# Nanobody variants against a bacterial DUF503 domain-containing protein

Target sequence: MAKMVILIGKIRVRLPYVHSLKEKRKTVKTLTARIIRHHGASVREVGAQELLQMMEIGFSLTTLSEMEARDMVYRIEQTIWNTIESEGELIKYETQCILPKVREN

Starting nanobody, numbered sequentially: QVQLVESGGGLVQAGGSLRLSCGASGTTSGIRYMGWYRQASGKQRELVASIFRDGNTNYADSVKGRFTISRDNAKNTVYLQMNSLKPEDTAVYYCKANQLLSGDVDPYWGQGTQVTVSS

This is the structural model for those sequences.
């Protein structure tokens, strides 16, 4: 029987070369789209909206085990670095597995 | 609390090869990303190649097919094999490691090693 494990995470990235809200929104869109496309996660900007040189992104996705969730944490980290490694710095990457309780019939 | 020590730079003729090494010491737990960057005189530092702990790699377009990054996880050492060197590869090469502990990410840089490719 498949086990439902929800992976949630929060990402904070410093963007030292961004000097306008337009440039920031482009970078946020690029990172979020890649996380969605490559991993099937739900992704949104969750903080730092008024800071030009900081972005804060939250994500969640369903996995079938704690081991799969751990692998996905690693894969998402690779996507973050591959997206930003020439122009930004990952400064926080916090994740949690949630094992939801559901009623049995 | 991570120290990075680079070696292997030097002077080489165009078409030649060099192998760079970077060893990490100190408190090295949580280092899953390592890479090589370079900075030519008067230019911004640019990514050359990167490698994750599982061996997954990324390369700048300008070095694909000529450079190979690899790592020895037991020694916490990353290598850059540079073949078919061109004068355009002349730069200071820097090792970088990122340490992720308890959700915090800290970058560490080496002091750099000069690579000079003559015609």
């Amino acid at each position: 029987m498949a086990k439902m494990v929800i992976l949630i995470g929060k990402i904070r990235v410093r963007l030292p070369y961004v000097h306008s809200l337009k440039e920031k929104r482009k970078t946020v869109k690029t990172l979020t789209a890649r996380i969605i496309r490559h991993h099937g996660a739900s992704v949104r900007e969750v903080g730092a909206q008024e800071l030009l040189q900081m972005m804060e992104i939250g994500f969640s996705l369903t996995t079938l085990s704690e081991m799969e969730a751990r692998d996905m944490v690693y894969r998402i980290e690779q996507t973050i670095w591959n997206t930003i490694e020439s122009e930004g710095e990952l400064i926080k990457y916090e994740t949690q597995c949630i094992l939801p309780k559901v009623r049995e019939n | 609390q991570v120290q990075l020590v680079e070696s292997g730079g030097g002077l080489v003729q165009a078409g030649g090869s060099l192998r760079l090494s970077c060893g990490a010491s100190g408190t090295t737990s949580g280092i899953r990303y390592m890479g090589w960057y370079r900075q030519a005189s008067g230019k911004q530092r640019e990514l050359v190649a990167s490698i994750f702990r599982d061996g997954n790699t990324n390369y700048a377009d300008s070095v694909k097919g000529r450079f190979t990054i690899s790592r020895d996880n037991a020694k916490n050492t990353v290598y850059l094999q540079m073949n078919s060197l061109k004068p355009e590869d002349t730069a200071v090469y820097y090792c970088k490691a990122n340490q992720l502990l308890s959700g915090d990410v800290d970058p560490y840089w080496g002091q750099g090693t000069q690579v000079t490719v003559s015609s």

Every structure and every effect on binding described here comes from computation, not experiment.

## Variant 1

Q: What is the verdict on Asp54→Gly in the nanobody's CDR2?

A: Detrimental, by prediction. Asp54 packs against target Tyr74 and hydrogen-bonds to it and to Gln78, both in a helix. Glycine keeps no steady contact, and binder Tyr33 and Arg53 also lose hydrogen bonds. The aspartate probably helps anchor the loop, and it stays.

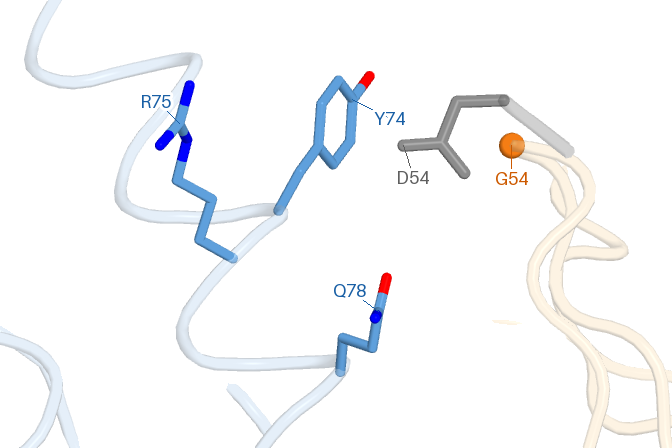
Asp54→Gly beside target Tyr74, Arg75 and Gln78, with the old side chain gray, the new orange and target residues blue. Here and below, any dashes link polar atoms that lie close in one sampled model; only those that persist from model to model count as bonds in the text.

## Variant 2

Q: Is the CDR2 variant Arg53→Leu a poorer binder than the working design?

A: No, it is predicted to bind better, and it becomes the working design. Arg53 bonds to target Tyr74 through its backbone, whereas leucine only grazes that residue. Binder Gln44 gains packing on target Tyr17, while binder Val105 leaves target Trp81. These contacts do not clearly explain the gain.

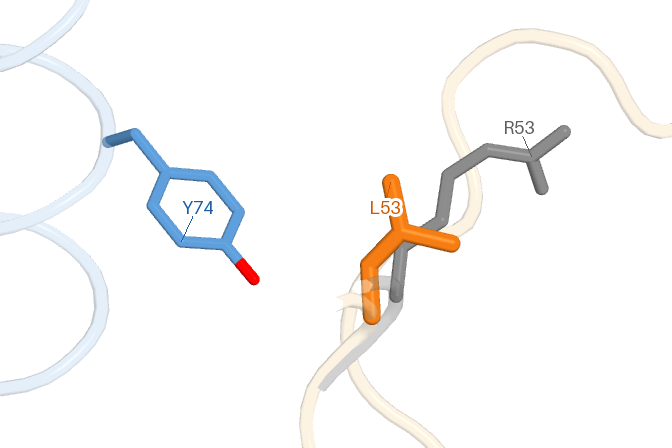
Arg53→Leu beside target Tyr74.

## Variant 3

Q: Does Ser50→Asp in CDR2 make the association less stable?

A: Yes, much less stable in the model. Serine hydrogen-bonds to target Glu85, but with aspartate no reliable binding arrangement emerges. Repulsion between the two carboxylates is a plausible cause. Ser50 stays.

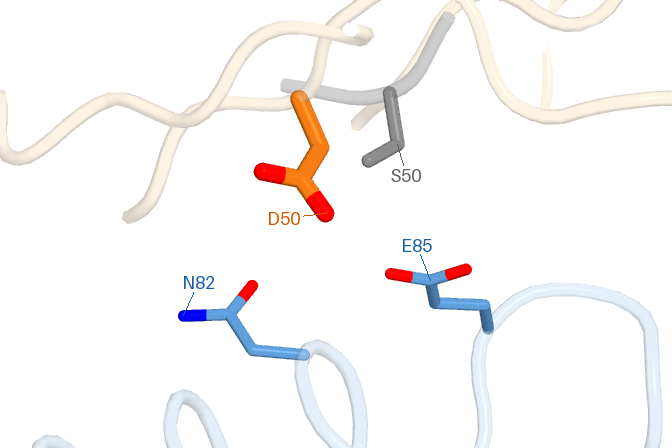
Ser50→Asp near target Asn82 and Glu85.

## Variant 4

Q: What is the verdict on Ser50→Glu with Leu100→Lys in CDR3?

A: Strongly detrimental, as computed, and neither is kept. The complex cannot be modelled with confidence. Glutamate again puts an acid where serine bonds to target Glu85, while lysine replaces a hydrophobic side chain resting on target Tyr93. Either could hurt.

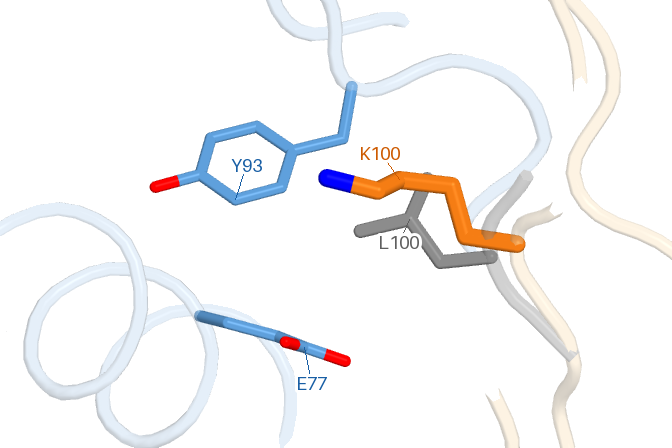
Leu100→Lys, overlaid on the earlier design's pose, with target Glu77 and Tyr93.

## Variant 5

Q: Does Arg32→Thr in CDR1 with Ser102→Arg in CDR3 give a poorer binder?

A: Yes, a poorer one by prediction, so the pair is set aside. Threonine still packs on target Tyr74 but trades a salt bridge to Glu77 for packing and a hydrogen bond. Arg102 brushes target Arg70, where serine has no steady partner.

The nanobody also shifts. Its Tyr33 and Tyr37 lose their hold on target Glu85, and its Arg45 gains a salt bridge to target Glu89 but approaches the like-charged Arg14. This rearrangement may outweigh the new bonds.

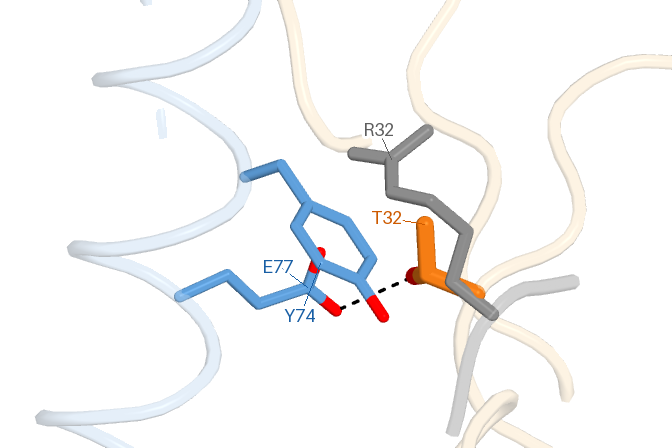
Arg32→Thr with target Tyr74 and Glu77.

## Variant 6

Q: Do Phe52→Leu in CDR2 and Val105→Tyr in CDR3 destabilize the association?

A: Yes, severely in the model, and both are dropped. Phe52 covers target Glu77, Gln78 and Trp81, while leucine reaches only Trp81. Tyr105 keeps valine's backbone bond to target Ile91 and adds contacts with Glu77, Trp81 and Tyr93, but binder Tyr33 and Tyr37 let go of target Glu85. Extra contacts at one position need not improve the whole interface.

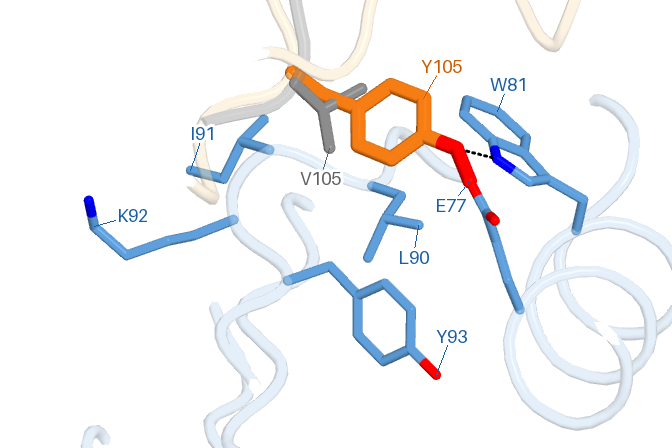
Val105→Tyr among target Glu77, Trp81, Leu90, Ile91, Lys92 and Tyr93.

## Variant 7

Q: What is the verdict on Asp104→Ser in CDR3?

A: The prediction is detrimental. A salt bridge to Lys92, on a target strand, becomes a neutral hydrogen bond. The lysine apparently prefers a well-placed negative charge, so Asp104 remains.

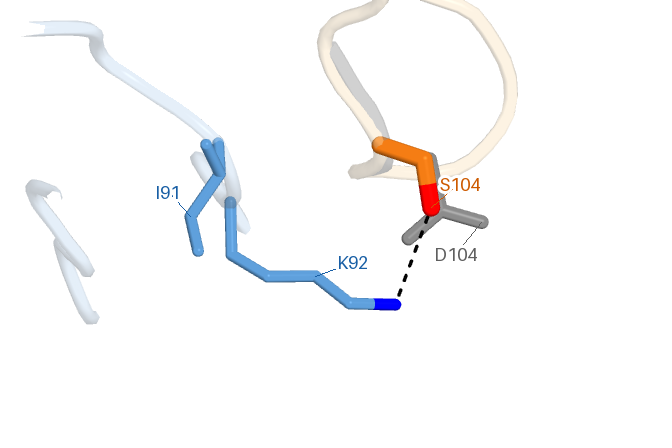
Asp104→Ser beside target Ile91 and Lys92.

## Variant 8

Q: Is the CDR1 variant with Ser29→Phe and Tyr33→Arg a poorer binder?

A: No, predicted binding improves, and both mutations join the working design. Position 29 has no steady contact before or after. Arg33 retains tyrosine's packing on target Trp81, but positions 33 and 50 both lose their hydrogen bonds to target Glu85. Meanwhile, binder Leu47 gains a backbone bond to target Ser86, and binder Phe52 packs on target Asn82.

Arginine may suit an aromatic ring in acidic surroundings, though neither mutation can be credited separately.

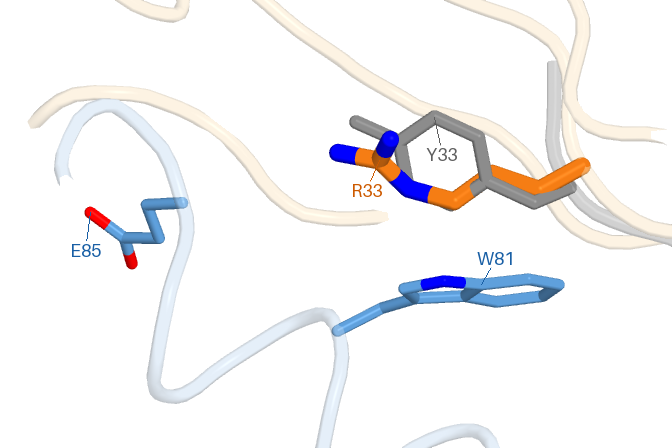
Tyr33→Arg with target Trp81 and Glu85.

## Variant 9

Q: Do Val105→Pro and Pro107→Ser in CDR3 make the association less stable?

A: Yes, computed stability falls sharply, and neither is adopted. Pro105 still packs on target Leu90, Ile91 and Lys92, but valine's backbone bond to Ile91 disappears. Proline has no amide hydrogen to donate, which probably disrupts pairing with this strand. Ser107 exchanges packing on target Glu89 for a hydrogen bond, and may also loosen the loop.

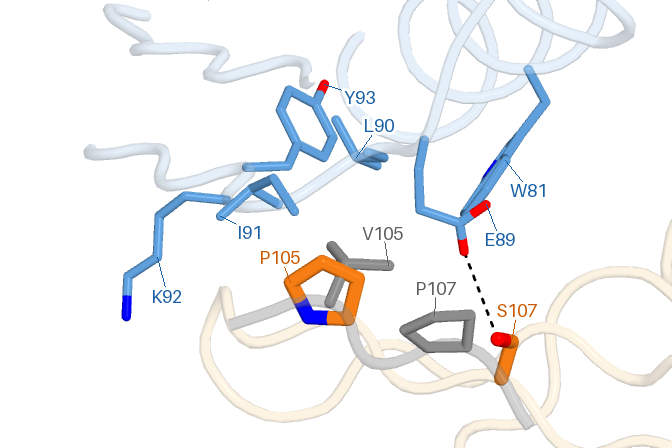
Val105→Pro and Pro107→Ser with target Trp81 and the Glu89–Tyr93 stretch.

## Variant 10

Q: What is the verdict on Ser50→Glu alone?

A: Strongly detrimental by prediction, with no trustworthy pose, so serine stays. Ser50 now only skims target Asn82, so losing its bond to Glu85 cannot be the explanation. More likely, this spot cannot accommodate a larger, acidic side chain.

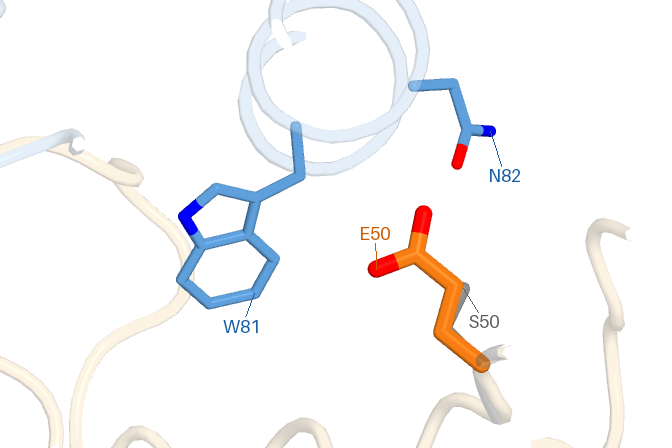
Ser50→Glu, overlaid on the earlier design's pose, near target Trp81 and Asn82.

## Variant 11

Q: Does Arg32→Thr with Ser102→Arg make the current working design a poorer binder?

A: No, it is modelled as a better one, and both are carried forward. Threonine again replaces the salt bridge to target Glu77 with a hydrogen bond, and packs on Glu77 and Tyr74. Position 102 has no steady partner either way, and binder Asp54 stops packing on target Tyr74.

Unlike in variant 5, the nanobody holds its position. The backgrounds differ only by Phe29 and Arg33, so this pair's value evidently depends on the rest of CDR1.

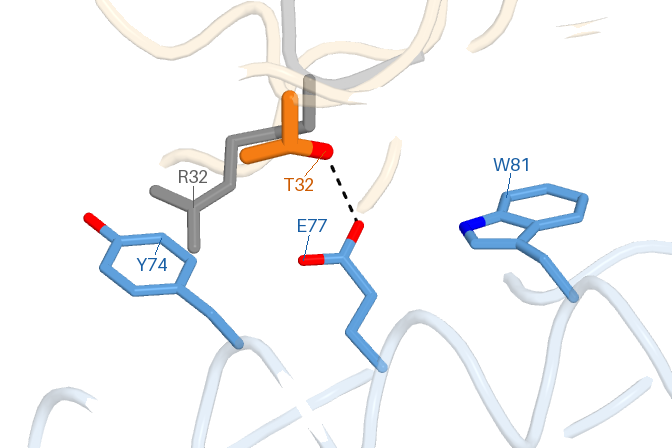
Arg32→Thr with target Tyr74, Glu77 and Trp81.

## Variant 12

Q: Do Phe52→Val and Asp104→Glu make the association less stable?

A: Yes, far less in the prediction, and both are discarded. Valine keeps target Trp81 but loses Gln78 and Asn82. Glu104 gives up the salt bridge to target Lys92 and sits near the like-charged Glu94, suggesting that length matters along with charge. Binder Asn56 and Asn58 also lose hydrogen bonds.

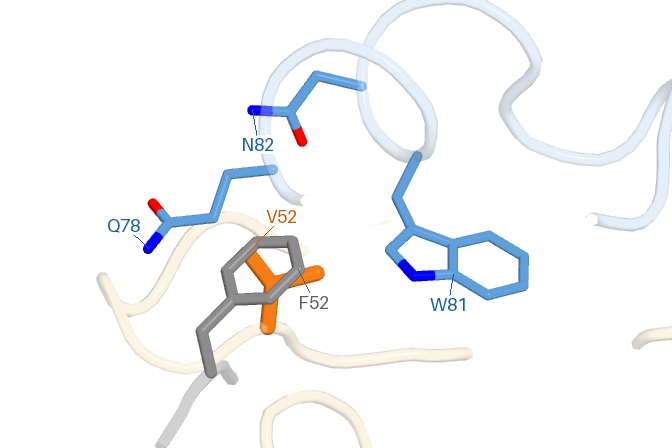
Phe52→Val against target Gln78, Trp81 and Asn82.

## Variant 13

Q: What is the verdict on Phe52→Leu with Lys96→Arg in CDR3?

A: Strongly detrimental in the model, so neither is retained. Leucine packs on target Gln78 and Trp81 but misses Asn82. Arg96 preserves lysine's salt bridge to target Glu89, yet the nanobody moves, and its framework residues Gln44 and Leu47 lose their contacts with target Tyr17, Glu85 and Ser86.

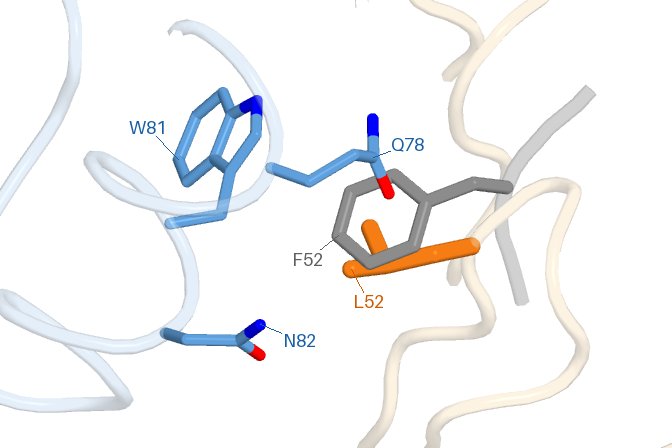
Phe52→Leu facing target Gln78, Trp81 and Asn82.

## Variant 14

Q: Does Phe52→Leu alone give a poorer binder?

A: Yes, predicted binding is poorer, and Phe52 stays. Target Asn82 and the same framework contacts are lost, despite new packing by binder Asp54 and Asn58. A broad ring seems to cover this helix better. The drop is smaller than in variant 13, implying that Lys96→Arg adds a cost there, perhaps through bulk.

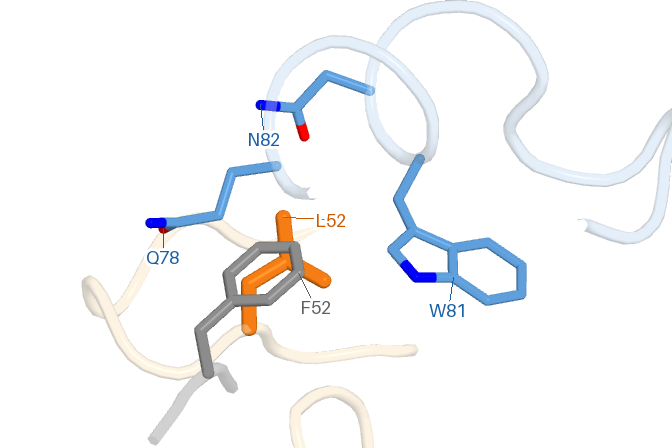
Phe52→Leu with target Gln78, Trp81 and Asn82.

## Variant 15

Q: Do Asn58→Glu in CDR2 and Asn98→Gln in CDR3 destabilize the association?

A: Yes, greatly by prediction, leaving no dependable pose, and both asparagines stay. Asn58 hydrogen-bonds to target Asn82 and Glu85, while Asn98 packs on target Trp81 and bonds to Glu89. An acid beside Glu85 may be repelled, and glutamine may be too long, but their effects cannot be separated.

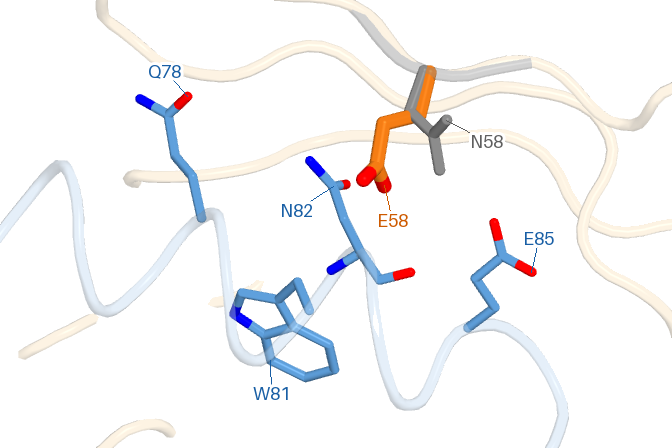
Asn58→Glu, overlaid on the earlier design's pose, with target Gln78, Trp81, Asn82 and Glu85.

## Variant 16

Q: What is the verdict on Phe52→Arg with Asn58→Pro?

A: Strongly detrimental, as computed, and neither is kept. No convincing complex is found. Arginine replaces the ring lying on target Gln78, Trp81 and Asn82, and proline cannot supply asparagine's side-chain bonds to Asn82 and Glu85. Either change could unsettle CDR2.

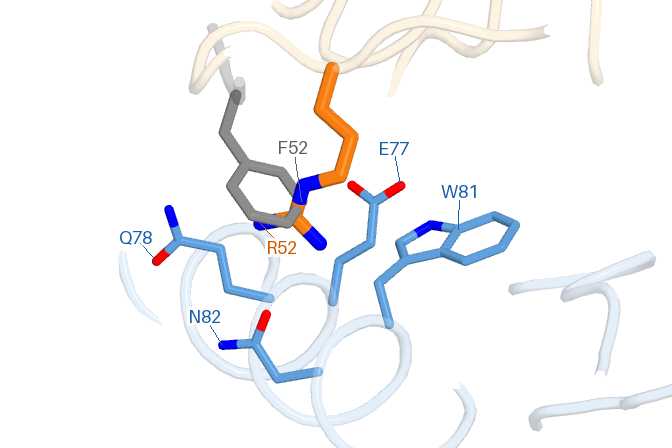
Phe52→Arg near target Glu77, Gln78, Trp81 and Asn82.

## What this target wants

The best design is variant 11, carrying Ser29→Phe, Arg32→Thr, Tyr33→Arg, Arg53→Leu and Ser102→Arg. It is predicted to bind far better than the starting nanobody, through a confidently modelled interface.

Final sequence: QVQLVESGGGLVQAGGSLRLSCGASGTTFGITRMGWYRQASGKQRELVASIFLDGNTNYADSVKGRFTISRDNAKNTVYLQMNSLKPEDTAVYYCKANQLLRGDVDPYWGQGTQVTVSS

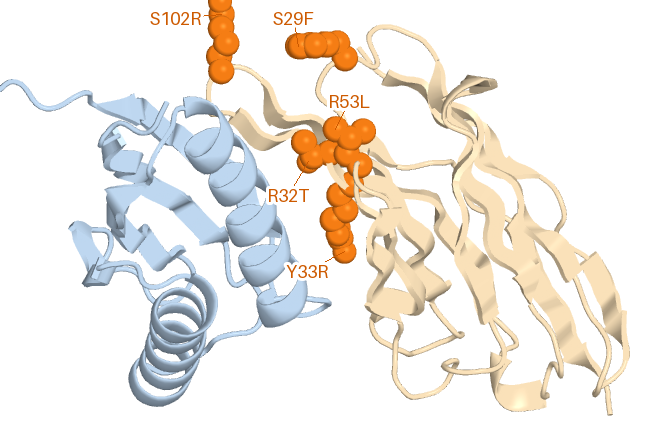
The final complex, with the target pale blue, the binder pale orange and side chains that differ from the start as orange spheres.

On the target's helix, the predictions favor an aromatic ring at binder position 52, with Arg33 and Asn98 also packing on target Trp81. Short polar side chains surround this core: Asp54 and Asn56 bond to target Gln78, and Asn58 to target Asn82 and Glu85. Thr32 meets target Glu77, but is favored, together with Arg102, only once Phe29 and Arg33 are present.

Along the target's strand, they favor backbone bonds from binder Gly103 and Val105 to target Tyr93 and Ile91, with hydrophobic Leu100 on Tyr93. Charges should match in both sign and reach: binder Lys96 for target Glu89, and binder Asp104 for target Lys92.

The predictions disfavor acids at binder position 50, glycine at 54, leucine at 52 and serine at 104. On the weaker evidence of paired mutations, they also discourage valine or arginine at 52, glutamate or proline at 58, glutamate at 104, and proline or tyrosine at 105.